A nanobody against V-type ATP synthase subunit D

The surface we are looking at belongs to subunit D of a bacterial V-type ATP synthase. The nanobody covers the target's N-terminal loop and the helices beside it, where arginines lie next to aliphatic side chains. All the structures and effects here come from computation, with nothing measured at the bench.

Here is the target: MILRINPNRMELLKLRKRLALARRGHKLLEDKLEEMMRRFLVLLKDIDKAKIDFTERTRSIVTDLLYCRITSSRRDFEETISKVESHMKLNISTIRIMNVKVPEFEIQELKIDKHYSFFKTSAQLDFVVANAPELIRSLLKLAQLLKTLNILSYEIERTRRRVNALEYILIPSIEETIRYITQKLSEFERGNLVRLMRVKEIVRSH

And here is the starting nanobody: QVQLQESGGGLVQPGGSLRLSCAASGTISDFGIMGWYRQAPGKERELVASIDSAGLQAYAESVEGRFTISRDNVKNTLYLQMNSLKPEDTAMYYCRDFDSGSWGQGTQVTVSS

Predicted structure:
């Protein structure tokens, strides 16, 4: 790619300044990209931990629900479950990671009301209801981390595109054009010197 | 999010001219490098012209002196003026915003005698 610029000394000076600025911008973006990648890897580790926690809580609760299902009639199980009510108040705010706005979930209120008969319940169902708030909290933590990962991934790709545009398009174009203009100015100066030497020779012969 | 729409393609004889337009909707960043690519059948997309936010234009050697890229920041529109068209310029032409990575859907340019 070559720039459409008139070959003169003023434009050459402007191009050299522009190249220095582009190289500095390229370095700053590379450093930003490197730091975002480091944070991305830390986030992946946090997601793995949150996924394991959620999976373990889910397995425990599902196991206890299965026990309740096999030890009671289908009608009794369904009637009892229908009497469980829940209320949740969720606040969603934003925080910044490297000037990228990501969500933060805050549970302000989480209540599970039991309206089923105390004498008809198994211990496993009471355990399920008692542990459902923590399952919900673990799910929201995982969701928050996954959304943060998605947003950070987008910003990493955007930054990489900016680095690539400077590295493969702008900087090489300026460098190539500087070489072209430098060569043209050198050719012009040699031509002038040759003409001056011919005039000098003509004057000397006479 | 940036959405790009190309127009102005068509069939033209060798030596003819076309002017491509790319209307951009949404926010264009201060980074602001935009470009025109082309893709001939069976070939990879190639960058033919680029322009930055300061108006610095760059061209592939194959189109230098024949094509002119420009942008209108008020209308958020990128242009490609193509003069002295050759059969080798036959391709699907795409507009790209480098910051968003967005592509337009393309406009066909066909140069045939």
């Amino acid at each position: 790619m070559i720039l459409r610029i008139n070959p003169n000394r003023m434009e050459l000076l402007k191009l050299r300044k522009r190249l220095a600025l582009a190289r500095r911008g390229h370095k700053l973006l590379e450093d930003k990209l490197e730091e975002m990648m480091r944070r991305f890897l830390v986030l992946l580790k946090d997601i793995d931990k949150a996924k394991i926690d959620f999976t373990e809580r889910t397995r425990s609760i599902v196991t206890d629900l299965l026990y309740c299902r096999i030890t009671s009639s289908r009608r009794d199980f369904e009637e009892t479950i229908s009497k469980v009510e829940s209320h949740m108040k969720l606040n969603i705010s934003t925080i910044r990671i490297m000037n990228v706005k990501v969500p933060e979930f805050e549970i302000q209120e989480l209540k599970i009301d039991k309206h089923y008969s105390f004498f008809k319940t198994s211990a496993q169902l009471d355990f399920v209801v008692a542990n459902a708030p923590e399952l919900i909290r673990s799910l929201l933590k995982l969701a928050q981390l996954l959304k943060t990962l998605n947003i950070l991934s987008y910003e990493i790709e955007r930054t990489r595109r900016r680095v690539n545009a400077l590295e493969y398009i702008l900087i090489p174009s300026i460098e190539e054009t500087i070489r072209y203009i430098t060569q043209k100015l050198s050719e012009f100066e040699r031509g002038n010197l040759v003409r001056l030497m011919r005039v000098k020779e003509i004057v000397r012969s006479h | 999010q940036v959405q790009l729409q190309e127009s102005g393609g068509g069939l033209v004889q060798p030596g003819g001219s076309l002017r491509l337009s790319c209307a951009a909707s949404g926010t264009i960043s201060d980074f602001g490098i935009m470009g025109w690519y082309r893709q001939a059948p069976g070939k990879e997309r190639e960058l033919v012209a680029s322009i930055d936010s300061a108006g610095l234009q760059a061209y592939a050697e194959s189109v230098e002196g024949r094509f002119t890229i420009s942008r209108d920041n008020v209308k958020n529109t990128l242009y490609l003026q193509m003069n002295s068209l050759k059969p080798e310029d036959t391709a699907m032409y795409y507009c790209r915003d480098f910051d968003s990575g967005s592509w337009g859907q393309g406009t066909q340019v066909t140069v045939s005698s």

Numbering runs sequentially along each chain, without an antibody scheme. Each variant is built on, and compared with, the best design so far, which we call the template.

We begin by modeling A58G in CDR2 with D99E in CDR3, and the pair appears to impair binding. In the template, A58 rests on target M1 and L3, while D99 forms salt bridges with target R158 and R162. The variant has no reliable pose, so we cannot tell which change is responsible.

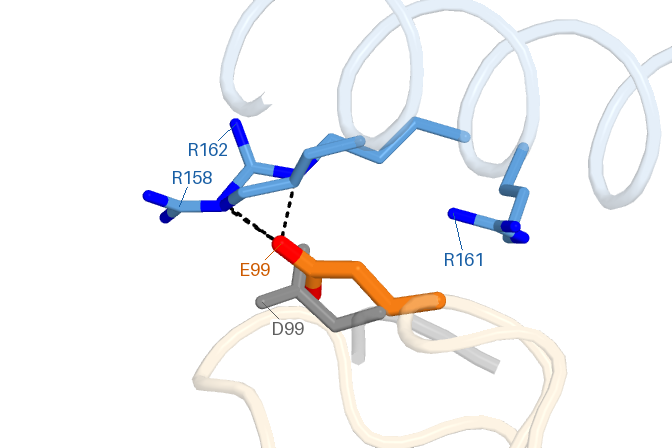
D99E with target R158, R161 and R162; in the close-ups, the old side chain is gray, the new one orange and the target's residues blue. These views use one predicted model apiece and draw its polar contacts as dashes; the description keeps to bonds found in a majority of the models.

F31I, in CDR1, flags a possible loss of affinity. The phenylalanine lies against target R162, A165 and L166, and with isoleucine the complex cannot be placed confidently. A shorter, branched side chain may cover that patch poorly.

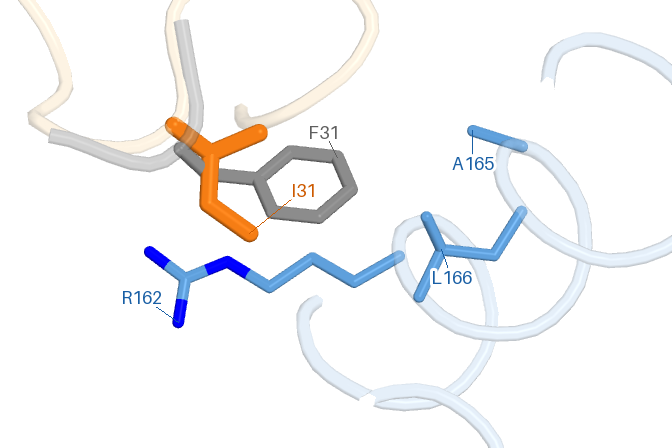
F31I with target R162, A165 and L166.

Introducing L56D into CDR2 keeps predicted affinity about where it is. Leucine touches target L3, I5 and R18; aspartate gives up L3 and I5 but forms a salt bridge with R18. The trade seems even, and the template stays.

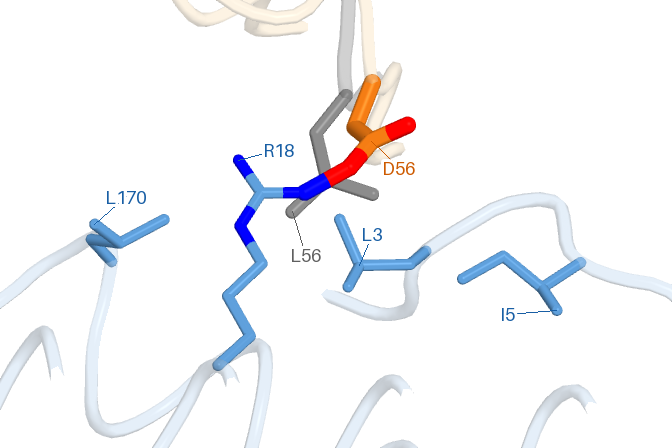
L56D with target L3, I5, R18 and L170.

A54E, in the same loop, is favorable for predicted binding. Alanine only grazes target R18, whereas glutamate lies along it and pairs with its charge, joining the binder's D52. The gain probably comes from adding a salt bridge where there is little to give up. We carry A54E forward.

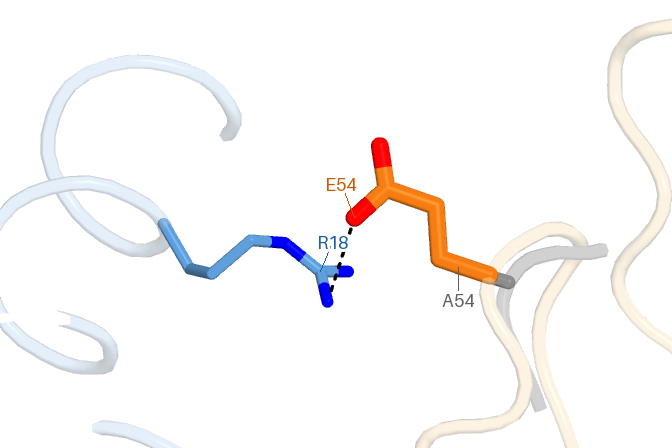
A54E with target R18.

Judged against this new template, S100I in CDR3 improves computed binding. Serine's backbone hydrogen bond to target R161 goes, and isoleucine hardly meets that residue. Elsewhere in the binder, though, F98 gains a backbone hydrogen bond to R161 and I33 settles against target A165. The benefit may therefore be indirect, through how the loops sit. S100I joins the template.

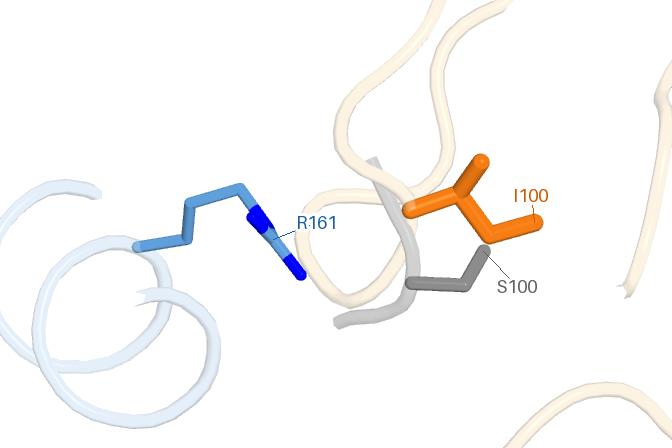
S100I with target R161.

Next we model F31Y with A58M, which appears to weaken binding. Methionine keeps target M1 and L3 and reaches on to L170 and S173. Tyrosine, meanwhile, loses target A165 and L166 and only brushes R162. That retreat could explain the result, but the pair cannot settle it.

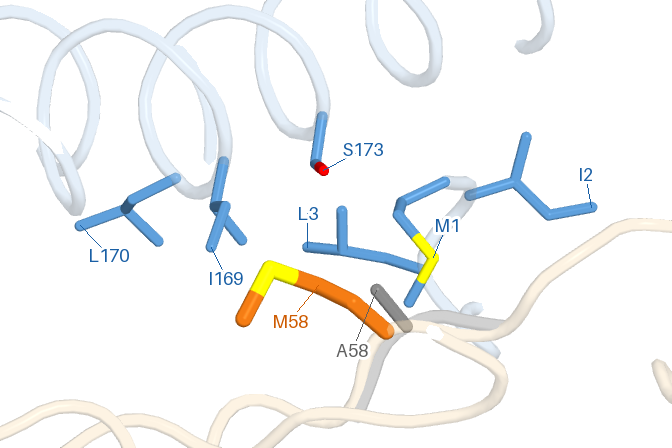
A58M with target M1, I2, L3, I169, L170 and S173.

F31Y alone signals a possible drop in affinity. The ring rests on target R162 but again leaves A165 and L166. So this change is costly by itself, perhaps because the added hydroxyl fits badly against a nonpolar patch.

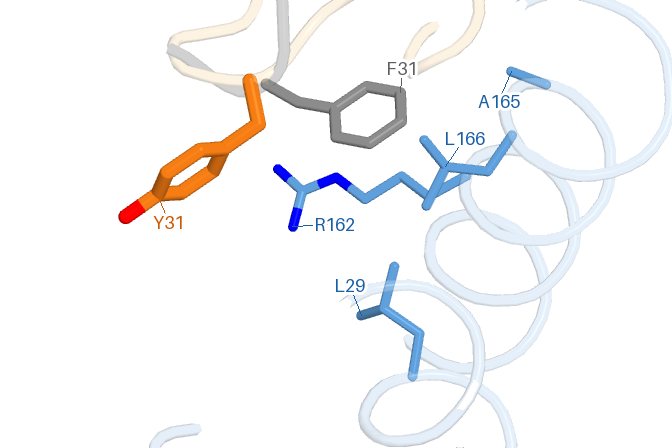
F31Y with target L29, R162, A165 and L166.

Putting S29G into CDR1 leaves expected affinity much the same. Serine only skims target R158 and R162, and glycine makes no lasting contact. There seems little to lose here, and we keep the template.

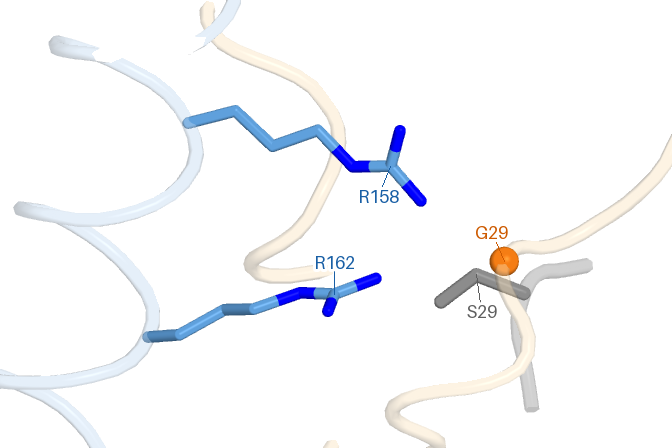
S29G with target R158 and R162.

F98D, in CDR3, is unfavorable for predicted binding. Aspartate retains the backbone hydrogen bond to target R161 and the contact with A165, but loses I169. The binder's F31 also comes away from its whole patch. Despite the arginines nearby, this position seems to need a large nonpolar surface, which may support its neighbors too.

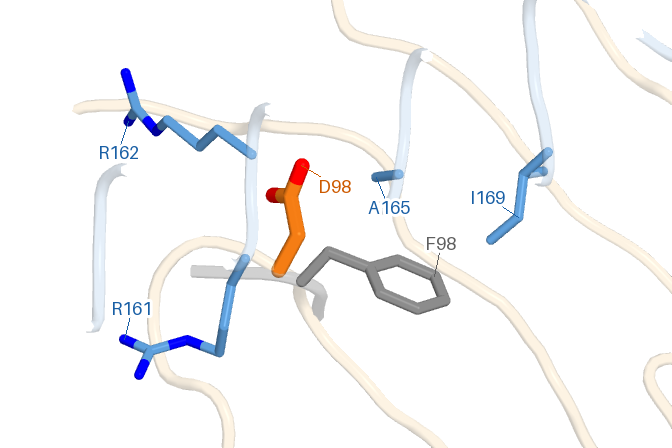
F98D with target R161, R162, A165 and I169.

Against the template, Y59H in CDR2 makes no clear difference to computed binding. Histidine still lies against target R4 and hydrogen-bonds to it, while the backbone pairing with target I2 goes, as does the bond from binder F98 to target R161. Gains and losses may offset each other, and we leave this change behind.

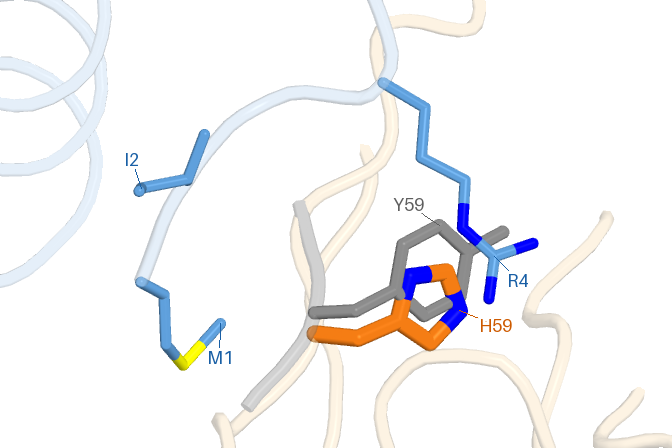
Y59H with target M1, I2 and R4.

We now model F31I on the current template, and it appears to impair binding. This time we have a pose to read: isoleucine reaches target R162 but misses A165 and L166, just as tyrosine does. New packing of binder D99 against R162 evidently does not compensate.

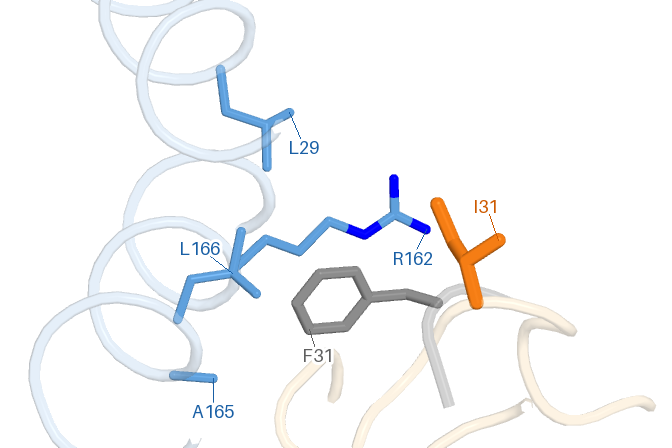
F31I with target L29, R162, A165 and L166.

F31V with D99N raises a flag for a large predicted loss of affinity. Valine is much smaller than the ring covering target A165 and L166, and asparagine lacks the charge that pairs with target R158 and R162. Either could matter, but no trustworthy pose emerges and we cannot divide the blame.

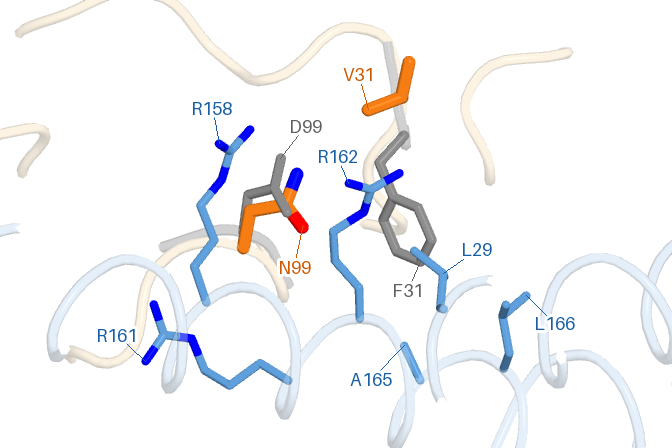
D99N and F31V with target L29, R158, R161, R162, A165 and L166.

Introducing G101L into CDR3 sharply lowers predicted affinity. Glycine has only a glancing contact with target R161; leucine presses against E157 and R161 and adds a backbone hydrogen bond to the latter. These contacts do not explain the loss. Possibly the loop needs glycine's backbone freedom.

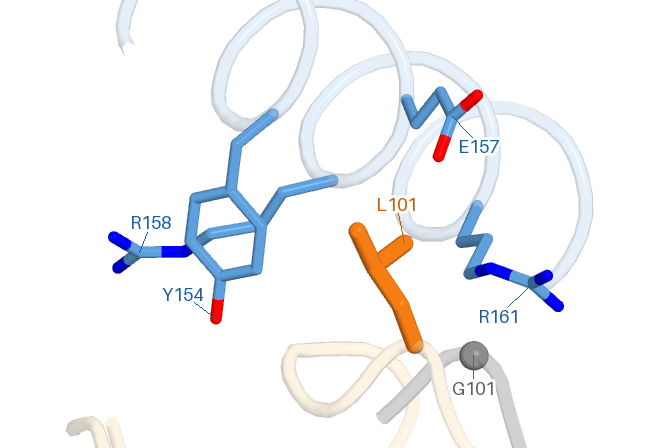
G101L with target Y154, E157, R158 and R161.

A58G on its own is neutral for modeled binding, so the template stands. Alanine's packing on target M1 and L3 fades to light contact with M1, I2 and L3, suggesting that the methyl group contributes little. This casts suspicion on D99E in our first variant, although the template has changed since then.

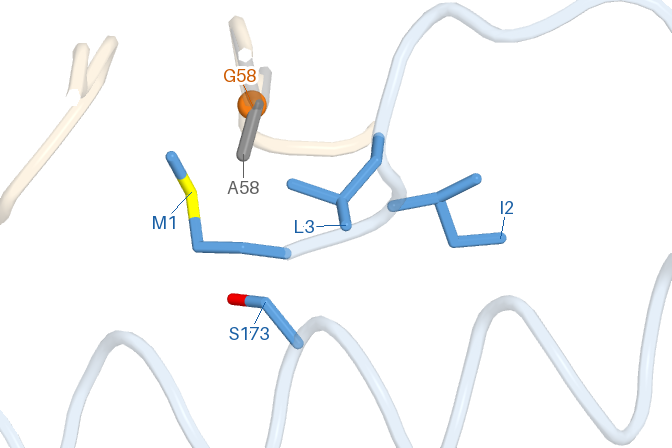
A58G with target M1, I2, L3 and S173.

Compared with the template, L56Q with A58K greatly diminishes predicted binding. Both put polar groups where nonpolar side chains meet target M1, L3 and I5, and lysine brings positive charge toward an arginine-rich surface. That mismatch is only an inference, since the pose is unreliable and neither change is tested alone.

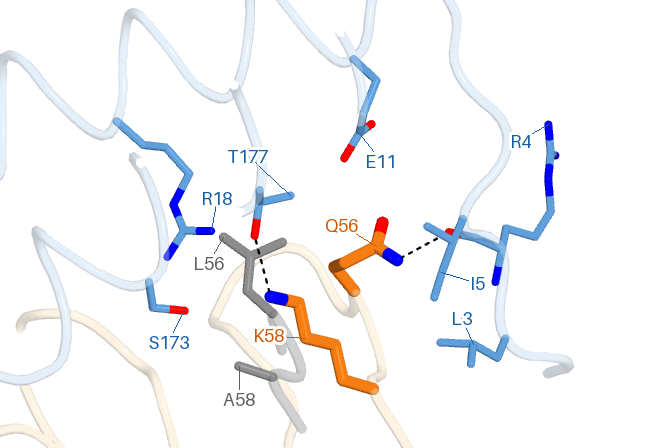
L56Q and A58K with target L3, R4, I5, E11, R18, S173 and T177.

Modeling I33F in CDR1 with F98W in CDR3, we see an apparent gain in binding. F33 keeps isoleucine's contacts with target A165 and L170 and adds I169. W98 keeps A165, I169 and the backbone hydrogen bond, and now also lies against target R161. Larger rings plausibly cover the helix more fully, even though binder R96 ends up near the like charge of R161. The credit belongs to the pair, and both enter the template.

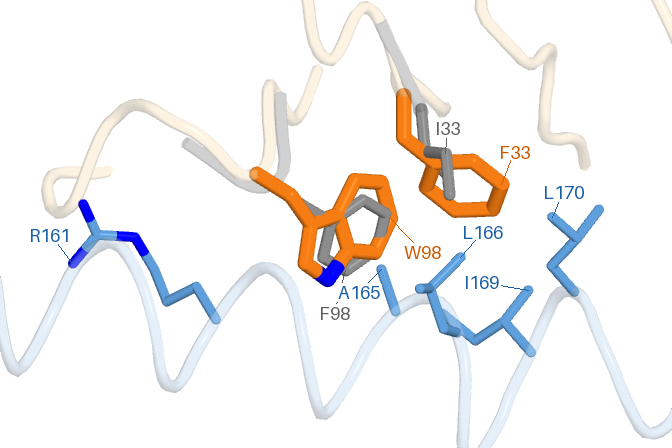
F98W and I33F with target R161, A165, L166, I169 and L170.

A58Y flags a possible loss of affinity. Tyrosine leaves target M1 and L3 for L170, S173 and I174. Binder E54 loses its salt bridge with target R18, and binder Y59 its hydrogen bond to target R4. The bulky ring may shift CDR2, at a cost that relieving the R96 repulsion does not repay.

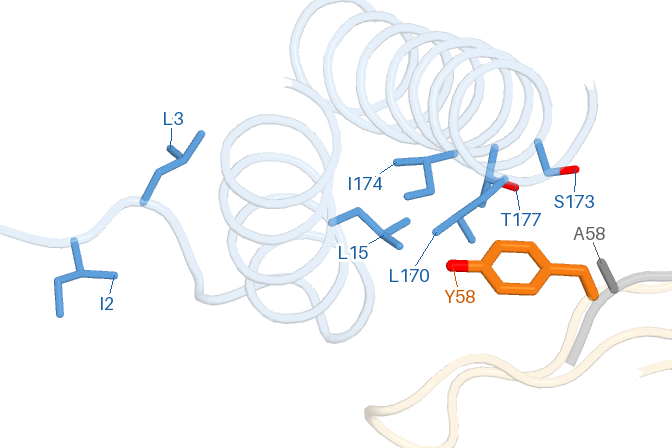
A58Y with target I2, L3, L15, L170, S173, I174 and T177.

Our best design therefore carries I33F, A54E, F98W and S100I. Its predicted binding is far better than the starting nanobody's, with moderate confidence in the modeled interface.

Here is its sequence: QVQLQESGGGLVQPGGSLRLSCAASGTISDFGFMGWYRQAPGKERELVASIDSEGLQAYAESVEGRFTISRDNVKNTLYLQMNSLKPEDTAMYYCRDWDIGSWGQGTQVTVSS

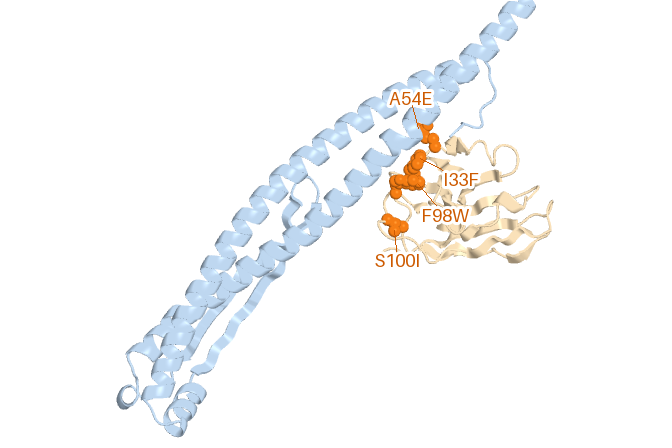
The final complex, with the target pale blue, the binder pale orange and the side chains that differ from the start as orange spheres.

So what does this target want? The predictions favor aromatic cover over its A165, L166, I169 and L170: phenylalanine at binder position 31, with F33 and W98 as a pair. They favor acidic partners for its arginines, with binder D52 and E54 at R18, D30 at R162, and D99 at R158 and R162. The target's N-terminal loop is held by backbone bonds from binder Q57 and Y59, packing from L47, L56 and A58, and a salt bridge from E64 to R4. Isoleucine is preferred to serine at binder position 100, while 29, 56 and 59 tolerate the single changes tried.

The same predictions advise against tyrosine or isoleucine at 31, aspartate at 98, a bulky ring at 58 and leucine in place of G101. Keeping 58 small and D99 intact is the cautious choice, though D99 is only ever changed alongside another residue. Above all, they favor added contacts that leave the existing ones in place.